Side-chain changes in a nanobody designed against an MmcQ/YjbR family DNA-binding protein

Target sequence: MTNQRESILRYAAENFGTTPEYLWKSTPDAAVLRHRENDKWYGLLTNIPAEKLGLPSGRTVHILNVKCSPLETGSLLQKAGIFPAYHMNKTHWVTVLLDGTMPEPELFWLLEESYSLSNGNQFS

Starting nanobody (VHH) sequence: QLQLVESGGGLVQAGGSMRLSCAASGSIDTHLGGWHRQAPGKQRELVAAIYGDSTFSDDSVKGRFTISRDNTKNTVYLQMNSLKVEDTAVYYCARLVGGKNAKLYWGQGTQVTVSS

Co-folded model of the target and the binder:
């Protein structure tokens, strides 16, 4: 079974040079993915109650919050495993459920787009 | 600076096939490439992606579209079979230039029109 959290962390380290940040004692597993150059967030790995995504209650699920373009948000929200953003601006973010089913190329694509959108200069 | 050259689009009848190409000039890609499409009046959507040896095709095109690459030509392809009118869209390739200054580059888009 592939650990998607670890795959995301490895990808971010290898391709973006990211070291995850753990900013809250109350949620020690919540990892912030931040640009090294401008300190803007491009991802948040954390665990939340399933019911916060409208799923049956009684368990905790792993999620990744990423930025998305308003041009793609509606299309993304139609896909299984993608939800309106939890704890983030719903206009610019979506929540991705990390249940092991999303193919790596799709997952890394979402991460790459978030990174690109979070870079203050999209043209460099 | 990386430049992407998309080719292969145009008009095709439903049931037909078409292959899109996305050649990158410049330095060696990392391993991530993808194709998006945007139909008239619709939002842009990812239809296929490739990372290393792993590929993804969206459920709407699974079994019909296949992404591949030829590293010797630094080119990513989208093979589109059994085309439907609803596949009509502008198709955009995107590629990652890796390293610490990694960023995602987008092509200009190529029109694919599927007639009934």
């Amino acid at each position: 079974m592939t650990n998607q959290r670890e795959s995301i962390l490895r990808y971010a380290a290898e391709n973006f040079g990211t070291t995850p940040e753990y900013l809250w004692k109350s949620t020690p597993d919540a990892a912030v993915l931040r640009h090294r150059e401008n300190d803007k967030w491009y991802g948040l790995l954390t665990n939340i109650p399933a019911e916060k995504l409208g799923l049956p209650s009684g368990r905790t699920v792993h999620i990744l919050n990423v930025k998305c373009s308003p041009l793609e948000t509606g299309s993304l929200l139609q896909k299984a495993g993608i939800f309106p953003a939890y704890h983030m601006n719903k206009t610019h973010w979506v929540t991705v459920l990390l249940d092991g089913t999303m193919p790596e190329p799709e997952l890394f694509w979402l991460l790459e787009e978030s990174y690109s959108l979070s870079n203050g200069n999209q043209f460099s | 600076q990386l430049q992407l050259v998309e080719s292969g689009g145009g008009l095709v009848q439903a049931g037909g096939s078409m292959r899109l190409s996305c050649a990158a000039s410049g330095s060696i890609d990392t391993h991530l490439g993808g194709w998006h499409r945007q139909a008239p009046g619709k939002q842009r959507e990812l239809v296929a992606a490739i990372y290393g040896d792993s590929t993804f095709s969206d459920d709407s095109v699974k079994g019909r579209f296949t992404i591949s690459r030829d590293n010797t030509k630094n080119t990513v392809y989208l093979q589109m079979n059994s085309l439907k009118v609803e596949d009509t869209a502008v198709y955009y390739c995107a590629r990652l230039v890796g390293g610490k200054n990694a960023k995602l580059y987008w092509g200009q888009g190529t029109q694919v029109t599927v007639s009934s």

The site on this MmcQ/YjbR family protein was mostly helical. Target P105, F108 and W109 offered nonpolar surface among the acidic E106, E112 and E113, with Y11, N15, F16, L71, K79 and Y115 also nearby. The starting nanobody met the target with its three complementarity-determining regions (CDRs) and part of its framework. Residues are numbered sequentially along each chain, not by an antibody scheme, and every change was made in the binder. All structures and binding outcomes here were computed, and none was measured.

Trial 1. F56N replaced a CDR2 phenylalanine that lay against target P103, P105 and E106. The variant scored below the starting design, which remained the running best. It could not be placed reliably on the target, so its contacts were unknown. A small polar amide was probably a poor substitute for an aromatic ring resting on prolines.

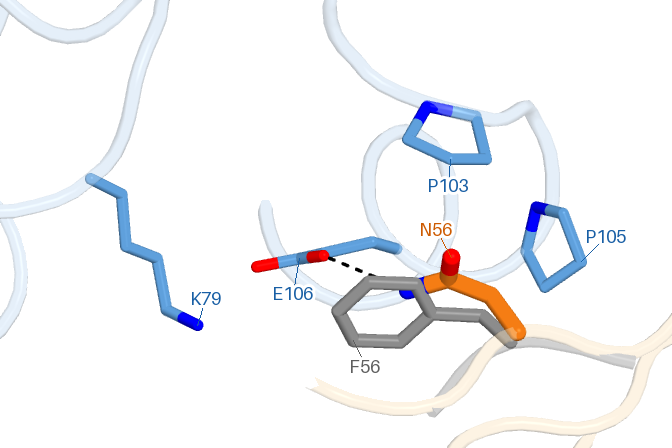
F56N beside target K79, P103, P105 and E106, with the old side chain in gray, the new one in orange and target residues in blue. These views use one predicted model apiece and draw its polar contacts as dashes; the text goes by what most predictions agree on, which may be fewer bonds.

Trial 2. A49K and T55I were made together in CDR2, where A49 sat against target P105 and T55 only grazed it. The pair was strongly disfavored by the calculation and was dropped. No dependable binding geometry emerged. A long, charged lysine may not have fitted where a methyl group met the proline, although its effect could not be separated from that of T55I.

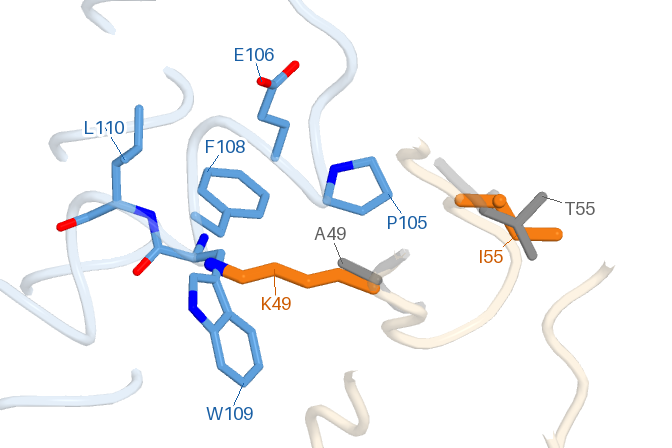
A49K and T55I, laid onto the earlier design's pose, with target P105, E106, F108, W109 and L110.

Trial 3. L96G removed a CDR3 side chain that pressed against target E112. The variant was expected to be a much stronger binder and became the running best. G96 made only marginal contact with E112, while binder A102 gained contact with target Y115. Removing a nonpolar group from beside a carboxylate, or freeing the backbone, may have let CDR3 settle more comfortably.

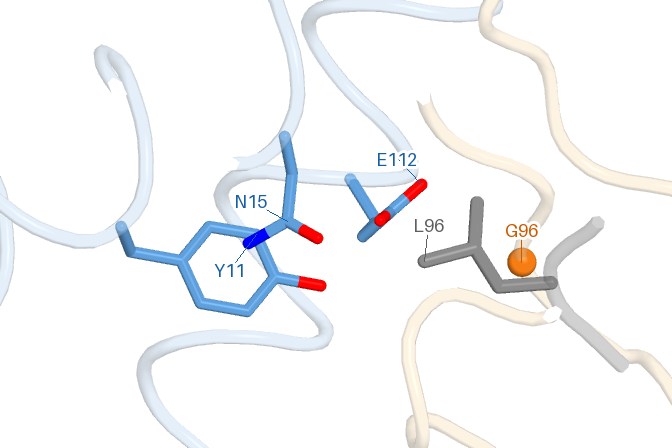
L96G with target Y11, N15 and E112.

Trial 4. T30L and T55L replaced two threonines, one in CDR1 touching target N15 and one in CDR2 brushing target P105. The variant scored below the running best and was not kept. L30 had no consistent partner, L55 came no closer to P105, and framework W106 lost contact with target W109. The added nonpolar bulk apparently found nothing to cover, but neither change could be blamed alone.

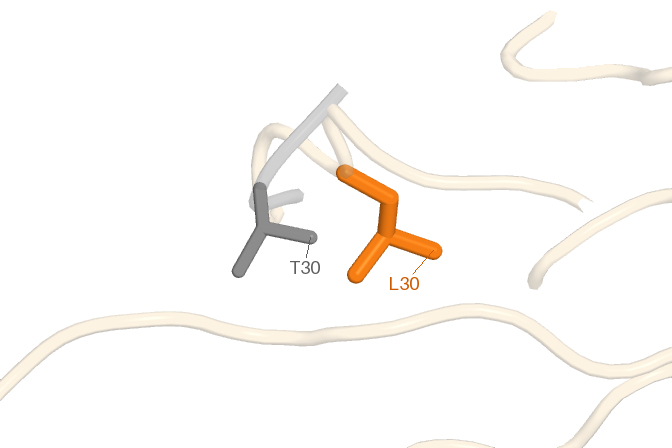
T30L, with the old binder laid onto the new pose and no target residue near enough to draw.

Trial 5. A102Y enlarged a CDR3 alanine that rested on target F16 and Y115. The change was expected to hurt binding, and alanine stayed. Y102 kept both partners, reached target S116 and hydrogen-bonded to target E112, but binder R44 lost a salt bridge to target E113. That loss, or the cost of accommodating the ring, may have outweighed the added contacts.

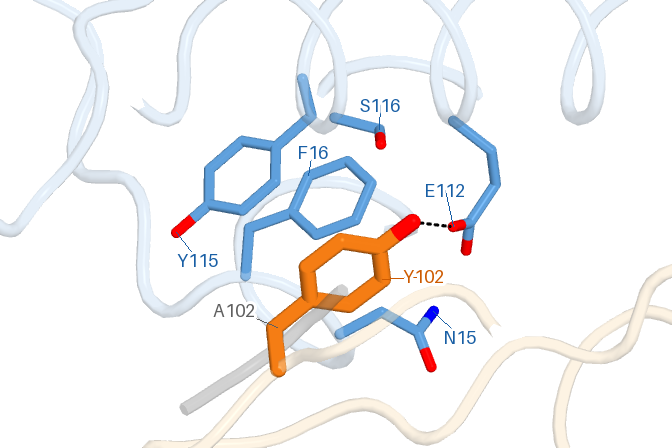
A102Y with target N15, F16, E112, Y115 and S116.

Trial 6. S54V altered a CDR2 serine lying against target P105. It was disfavored by the calculation, leaving the running best unchanged. Valine touched the same proline, so the contacts did not explain the result.

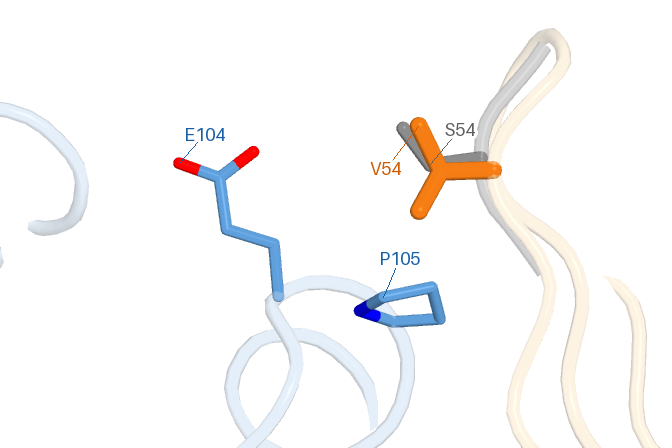
S54V with target E104 and P105.

Trial 7. D58Y replaced the CDR2 aspartate that formed a salt bridge with target K79. The variant was expected to be a much weaker binder and was set aside. Tyrosine lay against the lysine but could not pair with its charge, which suggested that this position needed the carboxylate more than extra surface.

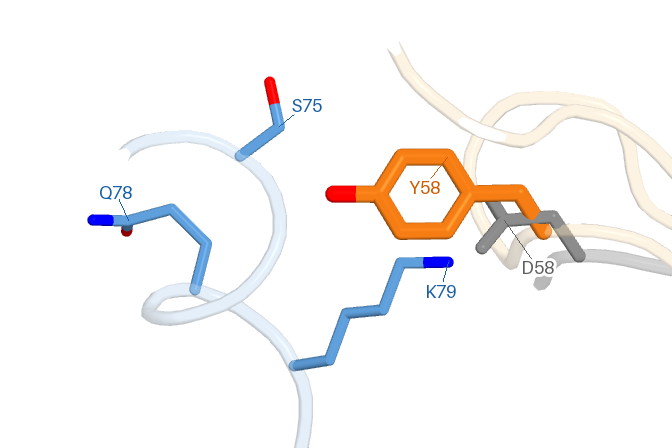
D58Y with target S75, Q78 and K79.

Trial 8. F56N was combined with A94Y. Binder F56 covered target P103, P105 and E106, and A94 in CDR3 abutted target W109. The pair scored far below the running best and was discarded. Its placement on the target was uncertain. F56N had already been unfavorable alone, and tyrosine may also have crowded the tryptophan, but A94Y was not tested separately.

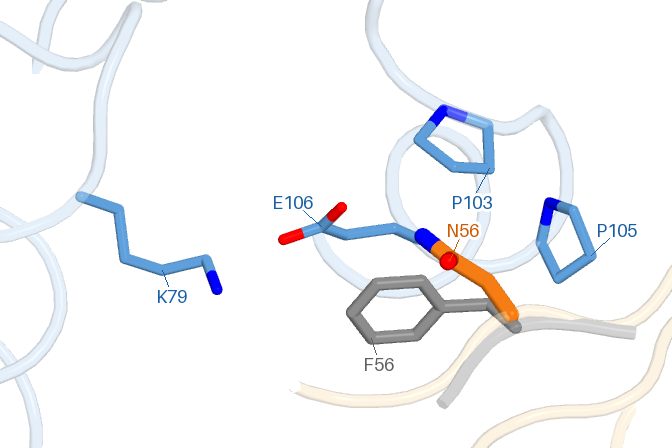
F56N, with the variant laid onto the earlier design's pose, beside target K79, P103, P105 and E106.

Trial 9. G33M and L104I were made together. G33 in CDR1 lightly touched target W109, and L104 in CDR3 contacted target W109, E113 and S116. The pair was favored by the calculation and joined L96G in the running best. M33 still only skimmed W109, while I104 kept W109 and S116 and exchanged E113 for E112. The nanobody shifted, bringing its L32 against target Y11 and P105 and its V97 against target F16. Framework H36 lost hydrogen bonds to target E72 and W109, and framework Q43 lost its bond to the backbone of target P70. The new nonpolar packing plausibly outweighed these losses, though neither change could be credited alone.

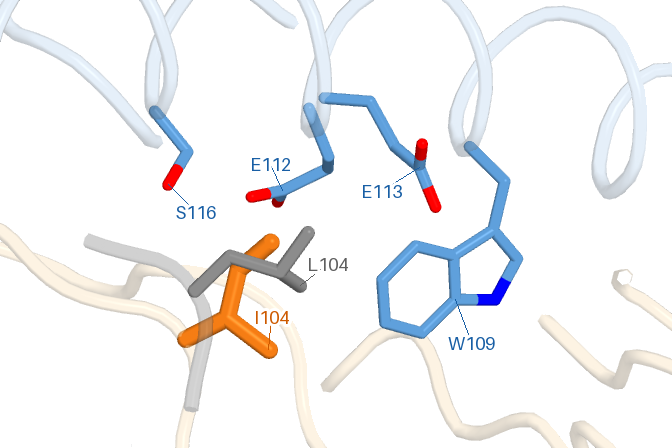
L104I with target W109, E112, E113 and S116.

Trial 10. D58Y was repeated in the shifted pose, where binder D58 still paired with target K79 but also lay near the like charge of target E106. The variant scored below the running best, and aspartate was retained. Y58 scarcely reached K79. Any relief from charge repulsion seemed too small to repay the lost salt bridge.

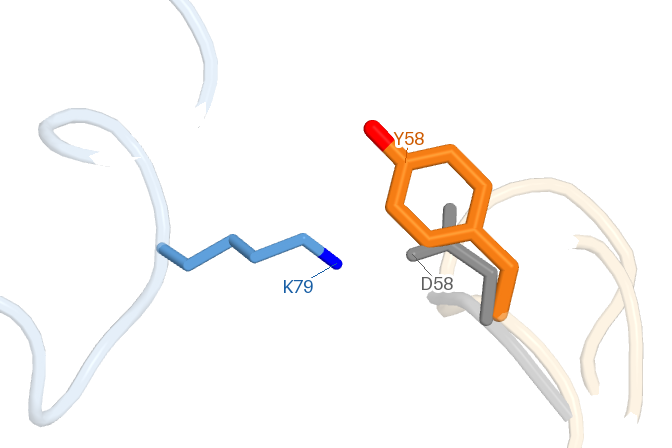
D58Y with target K79.

Trial 11. L32G was paired with G96L. L32 in CDR1 lay among target Y11, P105, F108, W109 and E112, whereas G96 only grazed W109 and E112. The variant was expected to be a far weaker binder and was rejected. No reliable complex was predicted. The pair probably emptied a well-filled nonpolar site while restoring the leucine whose removal had been favored in trial 3, but the share due to L32G was unknown.

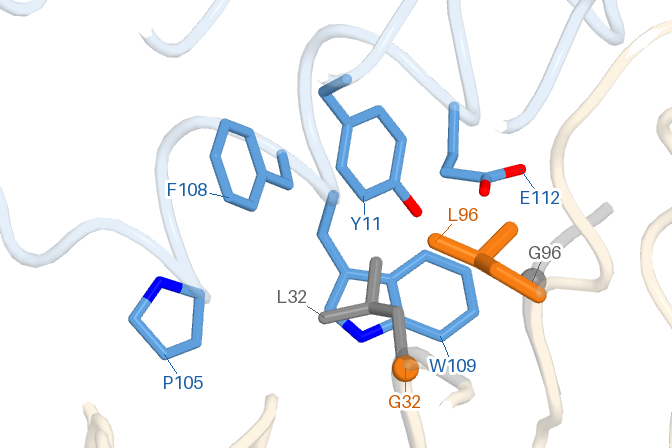
L32G and G96L, laid onto the earlier design's pose, with target Y11, P105, F108, W109 and E112.

Trial 12. I104Y replaced the CDR3 isoleucine that contacted target W109, E112 and S116. The calculation disfavored it, and isoleucine stayed. Tyrosine kept the same neighbors and added hydrogen bonds to the backbone of target E112 and E113, so the contacts alone did not account for the outcome. The larger, rigid ring may have fitted less easily against the helix.

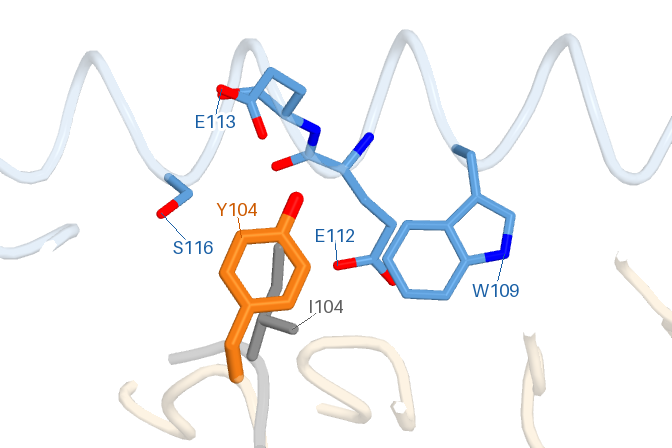
I104Y with target W109, E112, E113 and S116.

Trial 13. Y51G removed a CDR2 ring that nestled against target Y11, P105 and F108. The change was expected to hurt binding greatly and was not carried forward. G51 retained only a slight touch on P105, binder L32 lost target Y11, and binder V97 lost its packing against target E112. Framework H36 and Q43 gained hydrogen bonds to the target, which apparently could not make up for uncovering the aromatic patch.

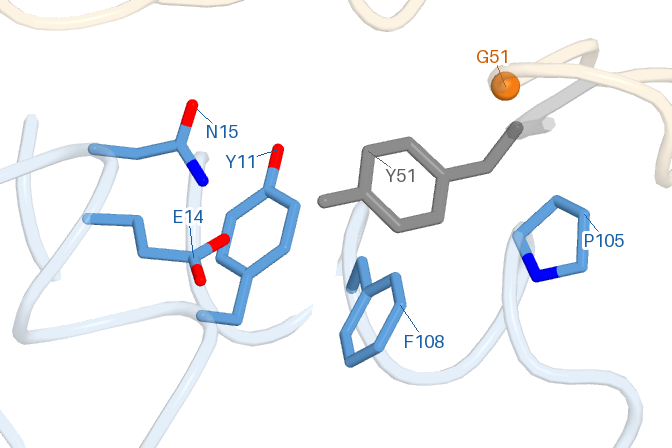
Y51G with target Y11, E14, N15, P105 and F108.

Trial 14. V97S changed a CDR3 valine that touched target F16, E112 and Y115 and whose backbone hydrogen-bonded to E112. The variant scored above the running best and replaced it. S97 kept the backbone bond, added a side-chain hydrogen bond to E112, and lay against target N15 and F16. Binder A102 regained target F16 and Y115, while binder L32 lost contact with E112. A small hydroxyl-bearing side chain likely suited the carboxylate better than valine and left room for A102.

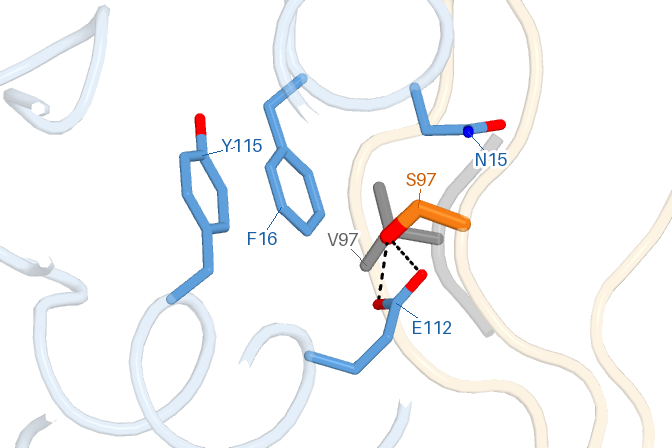
V97S with target N15, F16, E112 and Y115.

Trial 15. G99Y added a ring at a CDR3 glycine that had only glancing contact with target E14 and N15. The variant scored about level with the running best, which was kept. Y99 merely brushed those residues and target R36, suggesting that the position lay too far out for the ring to matter.

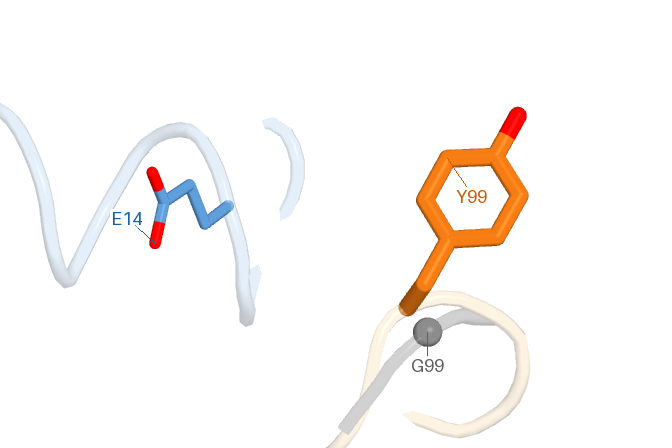
G99Y with target E14.

Trial 16. A102Y was tried again, with the alanine once more resting on target F16 and Y115. The calculation showed no clear preference, and the running best stood. Y102 kept those partners and added target N15 and G17, while binder S97 lost N15. The ring seemed to redistribute contact without a net gain. Its predicted cost in trial 5 probably depended on the surrounding residues and pose.

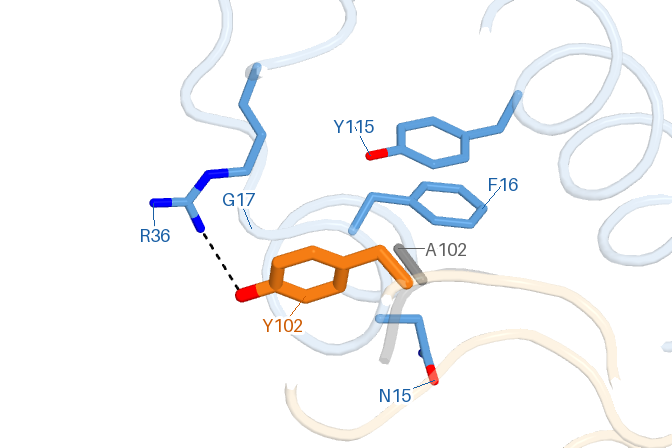
A102Y with target N15, F16, G17, R36 and Y115.

The best design overall carried G33M, L96G, V97S and L104I. It scored far above the starting design, and its interface was predicted with confidence.

Final nanobody sequence: QLQLVESGGGLVQAGGSMRLSCAASGSIDTHLMGWHRQAPGKQRELVAAIYGDSTFSDDSVKGRFTISRDNTKNTVYLQMNSLKVEDTAVYYCARGSGGKNAKIYWGQGTQVTVSS

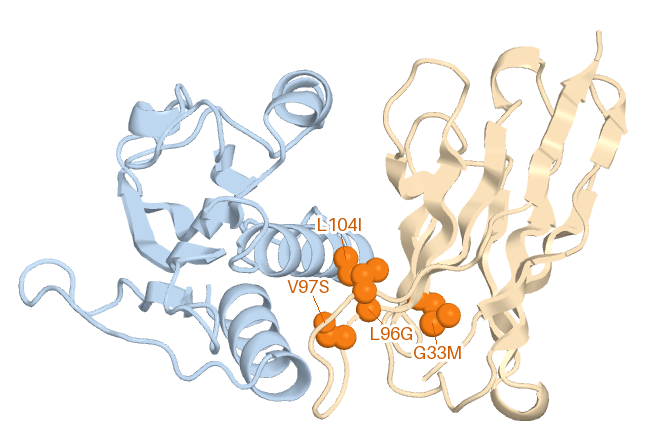
The whole final complex, with the target in pale blue, the binder in pale orange and the side chains that differ from the start as orange spheres.

Taken together, the predictions favored a binder that covered target Y11, P105, F108 and W109 with closely fitting nonpolar side chains. Aromatic rings at binder Y51 and F56 had the most direct support, since replacing either alone was disfavored. Binder L32 spanned the same patch, and the small A49 and A94 sat against target P105 and W109, respectively, although these three were changed only within pairs. Framework H36 and L46 also flanked W109, and the backbone of binder M33 hydrogen-bonded to it. At binder position 104, isoleucine was preferred to tyrosine.

Around that core, the predictions favored an aspartate at binder position 58 to pair with target K79, and small CDR3 residues near target E112: glycine at 96 and a hydrogen-bonding serine at 97. They argued against stripping the CDR2 rings, giving up the K79 salt bridge, or placing leucine at binder position 96 or valine at 54. Tyrosine at binder position 99 or 102 brought no predicted benefit, so the calculations favored matching size and polarity to the local surface over simply adding contacts.